Substitutions in a minibinder against an AraC family ligand binding domain

The target is an AraC family ligand binding domain-containing protein from Lactobacillaceae.

Target sequence: MQIQHENVQVMPGLPFKYYEHSPLTSINVAPHWHQGIELNCLTAGDTLKFVTDGKTAEYRPGDIWAVNRRSVHSASGIPNADWEEFGLIIDDDFLQAQLPESTNWQITLVGPQASKIAPTAYTDIRAHLIAIHDLLTQGATDLVRLSVLSHFL

Starting binder sequence: MSELVYDPIYGRYYPKGEFPKNPTLTDEENKAVEKPREEGNEEKARIILLAIQFKKLLKALKNQ

Here is the predicted structure of the unmutated complex.
């Protein structure tokens, strides 16, 4: 099996790729990696099996998790589970320019364990991710993009 | 001369025995990260720091 490098293409006018899964299909993401940090949110569906650097985790609705730079990851979920799952992959050049200390990050955001350990911080991160998702699903107009930027600042 | 120890949470070297502080954070933010670190809970500190820095990153988008 060949592990693929994803060349991440960000959204116009935003320094991240946004993606969301269709509710009518299974989730099947082959092992791959990319330079940028990935933040994920599962809001509906069944149990998602997620493998990062050979370690398996199971995520359920309400969970968020991160993938560190260049970590190999894959995901699988059954069909017809009415999945609502989305994520952001942050452009790494932008991240390092804005936040140079991020170069040494090893992010430990891993679903319910993180929620138990640091519930307020976990909830804050999830609220930001959901707000980005909600604004982007309203359409891809310049006003929507400006609302996303204004909402968090 | 004090021995320097690398702090992977802030990505900086500090003299052994000194508690690391991040100069890019406010006093309140440093305290929020410091408390769990003093309790030996590095994982909690990393999650709190991520929450602080993700918000900082989002603020940077507004100034583009």

All structures and outcomes here are computed by a prediction model rather than measured, and real binding may differ.

The first candidate substitutes A to S at position 51, and the prediction points to a loss in affinity relative to the starting design. A51, in the binder's second helix, rests against target A121 and I125, and serine keeps those contacts. Elsewhere, binder K55 gains a salt bridge to target D124, while binder L57 loses contact with target L95. A hydroxyl may be a poor fit between nonpolar side chains. The starting sequence remains the working design.

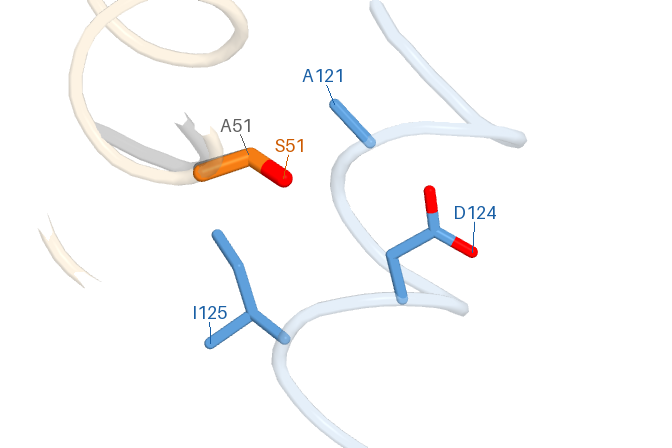
A to S at position 51 near target A121, D124 and I125, with the old side chain in gray, the new one in orange and target residues in blue. Here and below, any dashes link polar atoms that lie close in one sampled model; some don't hold up in repeat predictions, and the text doesn't count them.

The change of Y to L at position 6 is predicted to help binding greatly. In the binder's first strand, Y6 hydrogen bonds to target N104, whereas leucine simply lies against it. Binder G11 now makes a backbone hydrogen bond to N104, and binder R12 meets target E101 in a salt bridge, while binder T24 and Q53 give up their hydrogen bonds to E101. The smaller side chain plausibly lets the strands settle into a better polar arrangement. This candidate becomes the working design.

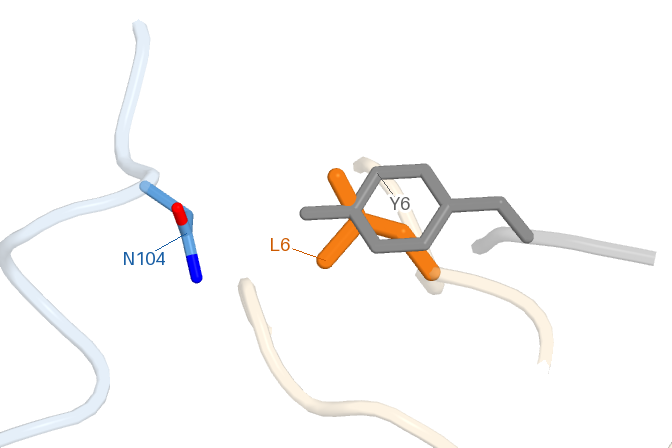
Y to L at position 6, with target N104.

After L to K at position 50, the binder is expected to hold the target far more loosely than the working design does. L50 extends from the second helix into a hydrophobic patch formed by target I107, L109 and I125. With lysine, the model cannot place the binder reliably, probably because burying a charge among these side chains is costly. Leucine stays.

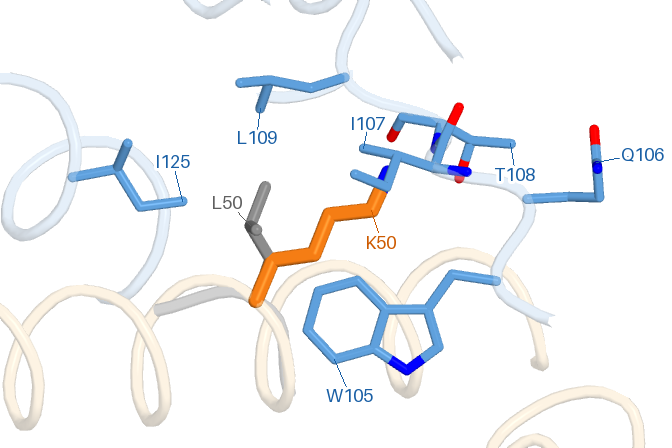
L to K at position 50, with the variant laid onto the earlier design's pose beside target W105, I107, L109 and I125.

Set against the working design, the candidate with N to D at position 41 is far inferior in predicted binding. This binder loop residue only grazes target I117 in either form. The substitution adds a negative charge, and the hydrogen bond from binder N22 to target E101 disappears, but the contacts do not account for so large a loss. Asparagine is retained.

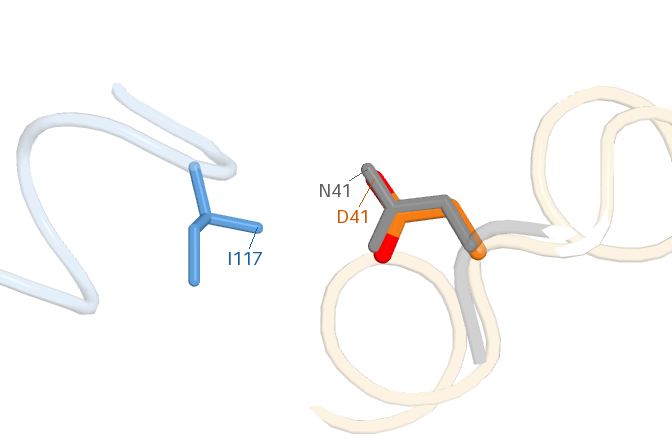
N to D at position 41, with target I117.

A binder carrying I to Y at position 47 underperforms the working design by a wide margin in the prediction. I47, in the second helix, nestles against target A114, I117 and A118. The tyrosine candidate yields no trustworthy binding arrangement, which suggests that a long aromatic side chain does not fit where the compact isoleucine does. The substitution is dropped.

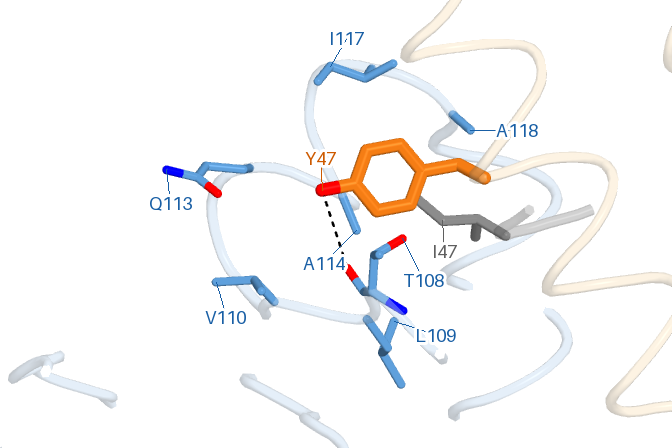
I to Y at position 47, with target residues including L109, A114, I117 and A118.

According to the prediction, T to E at position 24 makes the binder much worse at holding the target. Both side chains at this binder loop position make only marginal contact with target E101. Farther away, binder L58 loses target I132 and F152, and binder K59 loses target L153. Repulsion between the two glutamates may disturb the fit, although the link to those distant losses is unclear. Threonine remains.

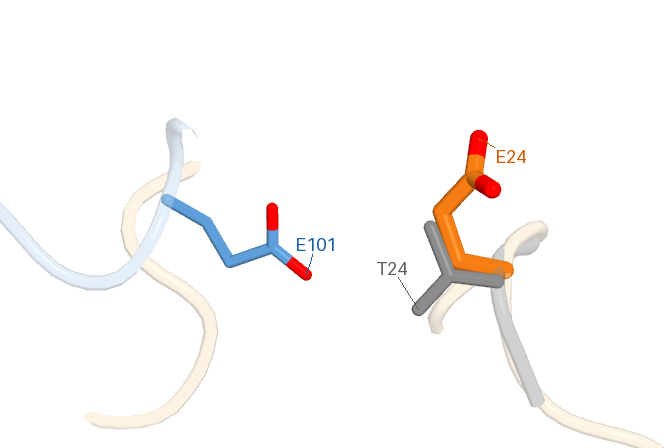
T to E at position 24, with target E101.

For L to G at position 50, the computed result is a large loss in affinity. Leucine's packing against target I107, L109 and I125 gives way to faint contact with I107 and T108, and the binder shifts. New contacts, including binder F54 with target L109, appear as binder R12 and N22 lose their bonds to target E101. Glycine leaves the patch unfilled and may weaken the helix. Together with the lysine result, this suggests a need for nonpolar bulk, and L50 is kept.

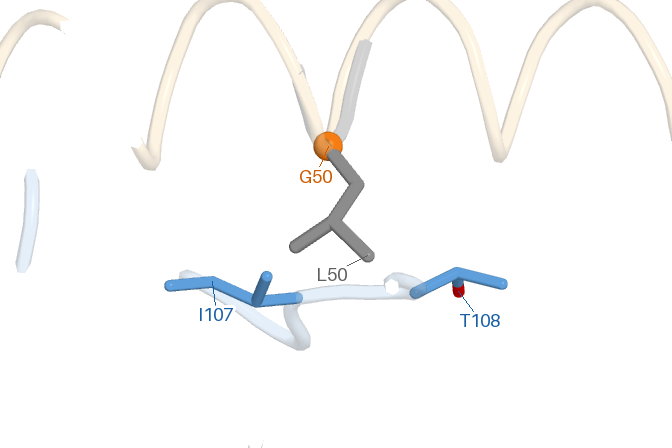
L to G at position 50, with the old binder laid onto the new pose beside target I107 and T108.

Substituting L to A at position 57 hurts predicted binding severely. From the second helix, L57 reaches target I90, F94, L95 and Q98, and with alanine the model finds no dependable placement for the binder. A methyl group is presumably too short to fill this largely hydrophobic site. The working design is unchanged.

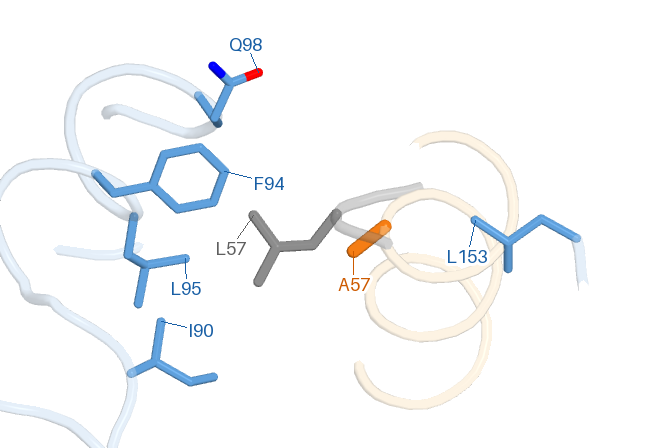
L to A at position 57, with the variant laid onto the earlier design's pose beside target I90, F94, L95 and Q98.

With I to W at position 47, the modelled grip on the target is much looser than that of the working design. Tryptophan abandons target A114, I117 and A118 for L109 and I125, and the binder moves. Binder L50 loses target I107, and both the G11 hydrogen bond to target N104 and the R12 salt bridge to target E101 break. As with tyrosine, the ring seems too large for the original site. Isoleucine stays.

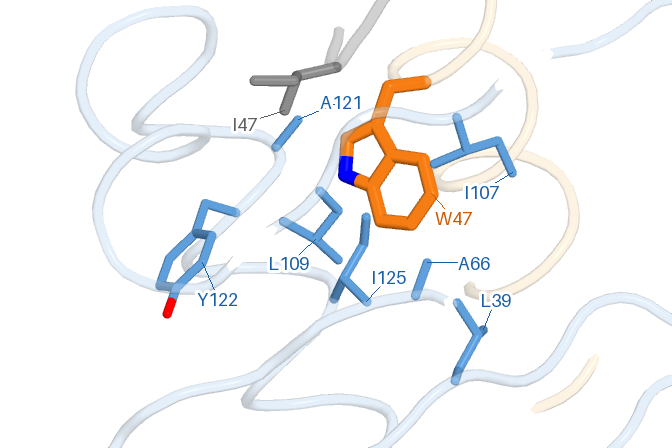
I to W at position 47, with target residues including L109, Y122 and I125.

The candidate with R to A at position 12 proves far inferior to the working design in computed binding. R12, in the binder's second strand, lies against target E101 and forms a salt bridge with it, while alanine scarcely reaches that residue. No other contact change is apparent, so the lost packing and charge pairing are the likely cause. Arginine is retained.

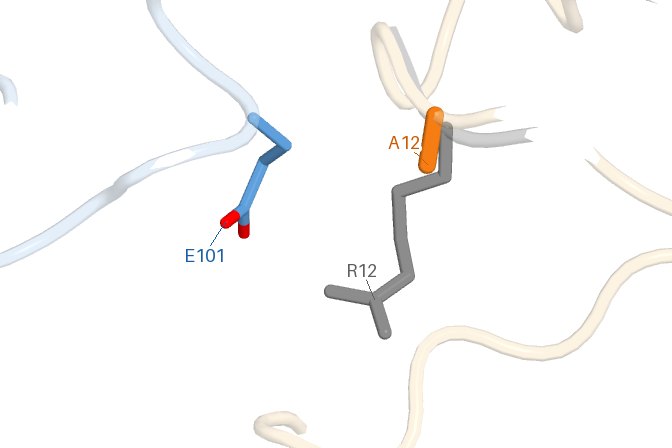
R to A at position 12, with target E101.

Carrying A to L at position 51, the binder is predicted to fall well short of the working design. Leucine keeps target I125 but trades A121 for A114 and Y122 as the binder repositions. Binder F54 picks up target W65 and A66, while binder G11 and R12 lose their holds on target N104 and E101. Given the serine result, this site appears to need a side chain that is both small and nonpolar. Alanine remains.

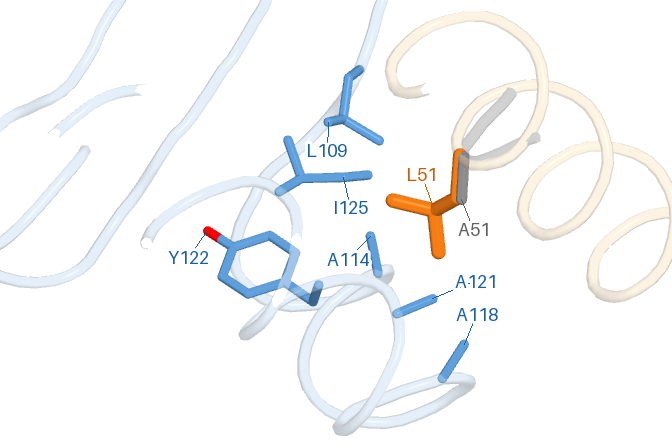
A to L at position 51, with the old binder laid onto the new pose beside target A114, A121, Y122 and I125.

The model indicates that Y to F at position 10 makes the binder better at holding the target. Y10, in a binder loop, only brushes target E101 and W105, whereas F10 forms a backbone hydrogen bond to W105. Since the side chain does not make this bond, the benefit is probably indirect: removing the hydroxyl while keeping the ring may let the loop sit more favorably. This candidate, with L6 and F10, becomes the working design.

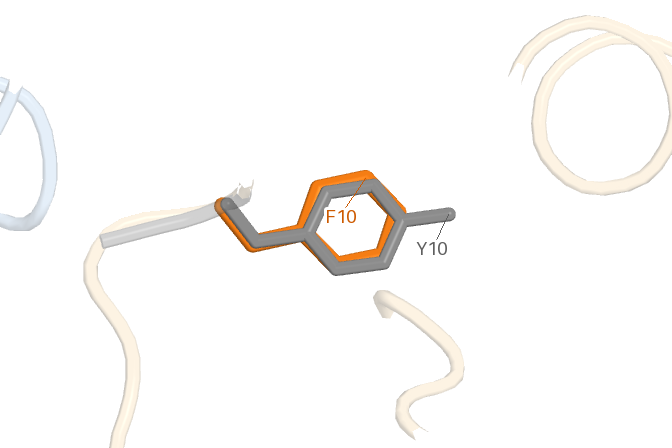
Y to F at position 10, with no target residue close enough to be drawn.

The forecast for F to D at position 54 is a steep drop in affinity. F54 projects from the second helix onto target L39, H128 and L129. With aspartate, no convincing complex emerges. The substitution removes a broad nonpolar surface and puts a charge into mostly hydrophobic surroundings, and either could explain the result. Phenylalanine is kept.

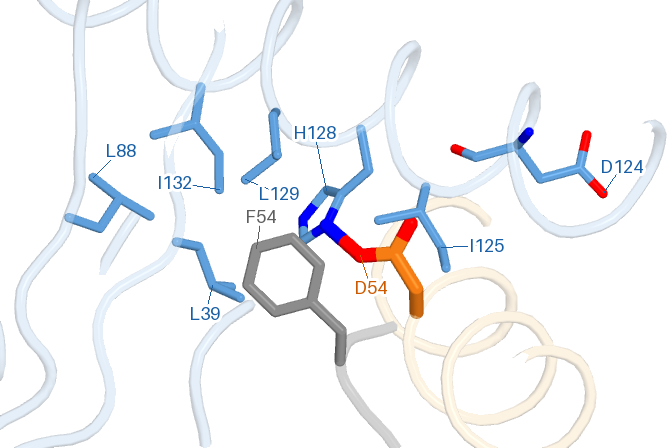
F to D at position 54, with target residues including L39, I125, H128 and L129.

Changing K to M at position 44 is expected to hurt binding badly. K44, in the second helix, lies against target I117, but methionine makes no consistent contact with the target. The binder shifts, separating its L6 and G11 from target N104 and its F10 from target W105. Methionine could in principle pack against isoleucine, so the local contacts leave the cause of this movement unexplained. Lysine stays.

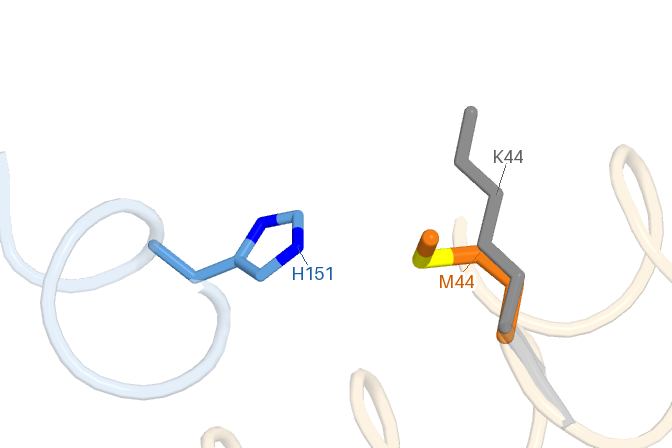
K to M at position 44, with the old binder laid onto the new pose and target H151 drawn.

After R to W at position 46, the predicted hold on the target is far weaker than the working design's. R46, in the second helix, hydrogen bonds to the backbone of target Q106. Tryptophan preserves that bond and adds packing along target W105, Q106, I107 and T108. Binder E43 and I47 also gain contacts, but binder F10 loses its backbone bond to W105. The ring may disturb that loop contact, and a broader interface is evidently not always a better one. Arginine remains.

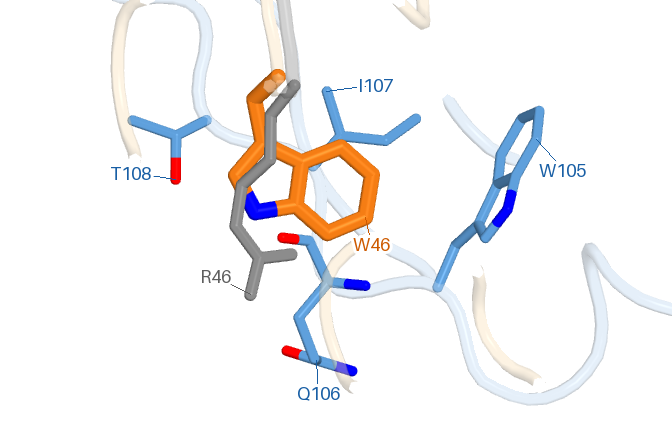
R to W at position 46, with target W105, Q106, I107 and T108.

Compared with the working design, the candidate with F to N at position 10 is far inferior in modelled binding. The backbone hydrogen bond to target W105 disappears, and asparagine forms no lasting contact in its place. The binder shifts, gaining contact between its E43 and target T108, while its L6 and G11 lose target N104 and its R12 no longer packs against target E101. A ring may help shape this loop, with phenylalanine doing so better than tyrosine. F10 is retained.

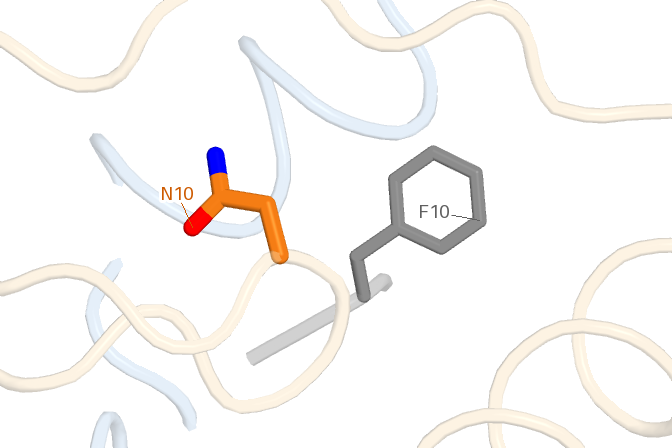
F to N at position 10, with the old binder laid onto the new pose and no target residue close enough to be drawn.

The best design overall combines Y to L at position 6 with Y to F at position 10. It is predicted to bind far better than the starting design, and the model is confident in its interface.

Final binder sequence: MSELVLDPIFGRYYPKGEFPKNPTLTDEENKAVEKPREEGNEEKARIILLAIQFKKLLKALKNQ

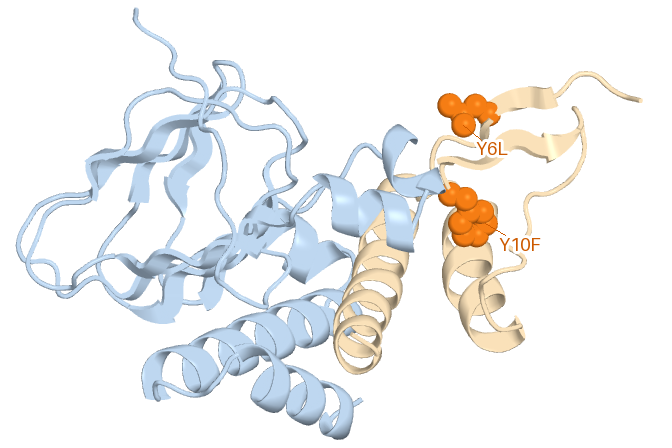
The whole final complex, with the target in pale blue, the binder in pale orange and the side chains that differ from the start as orange spheres.

For this target, the predictions favor a binder helix with closely fitted hydrophobic side chains. Binder I47 suits target A114, I117 and A118, L50 fills the patch at I107, L109 and I125, F54 covers L39, H128 and L129, and L57 reaches I90, F94 and L95. Binder position 51 does best small and nonpolar. Beside this helix, the predictions favor leucine at binder position 6 and phenylalanine at 10, which accompany backbone hydrogen bonds to target N104 and W105, and arginine at 12 to pair with target E101.

They disfavor charge at binder positions 50 and 54, truncation at 12, 50 or 57, large rings at 46 and 47, and a small polar residue at 10. They also favor leaving binder T24, N41 and K44 in place, since even these lightly engaged positions respond poorly to the substitutions tried.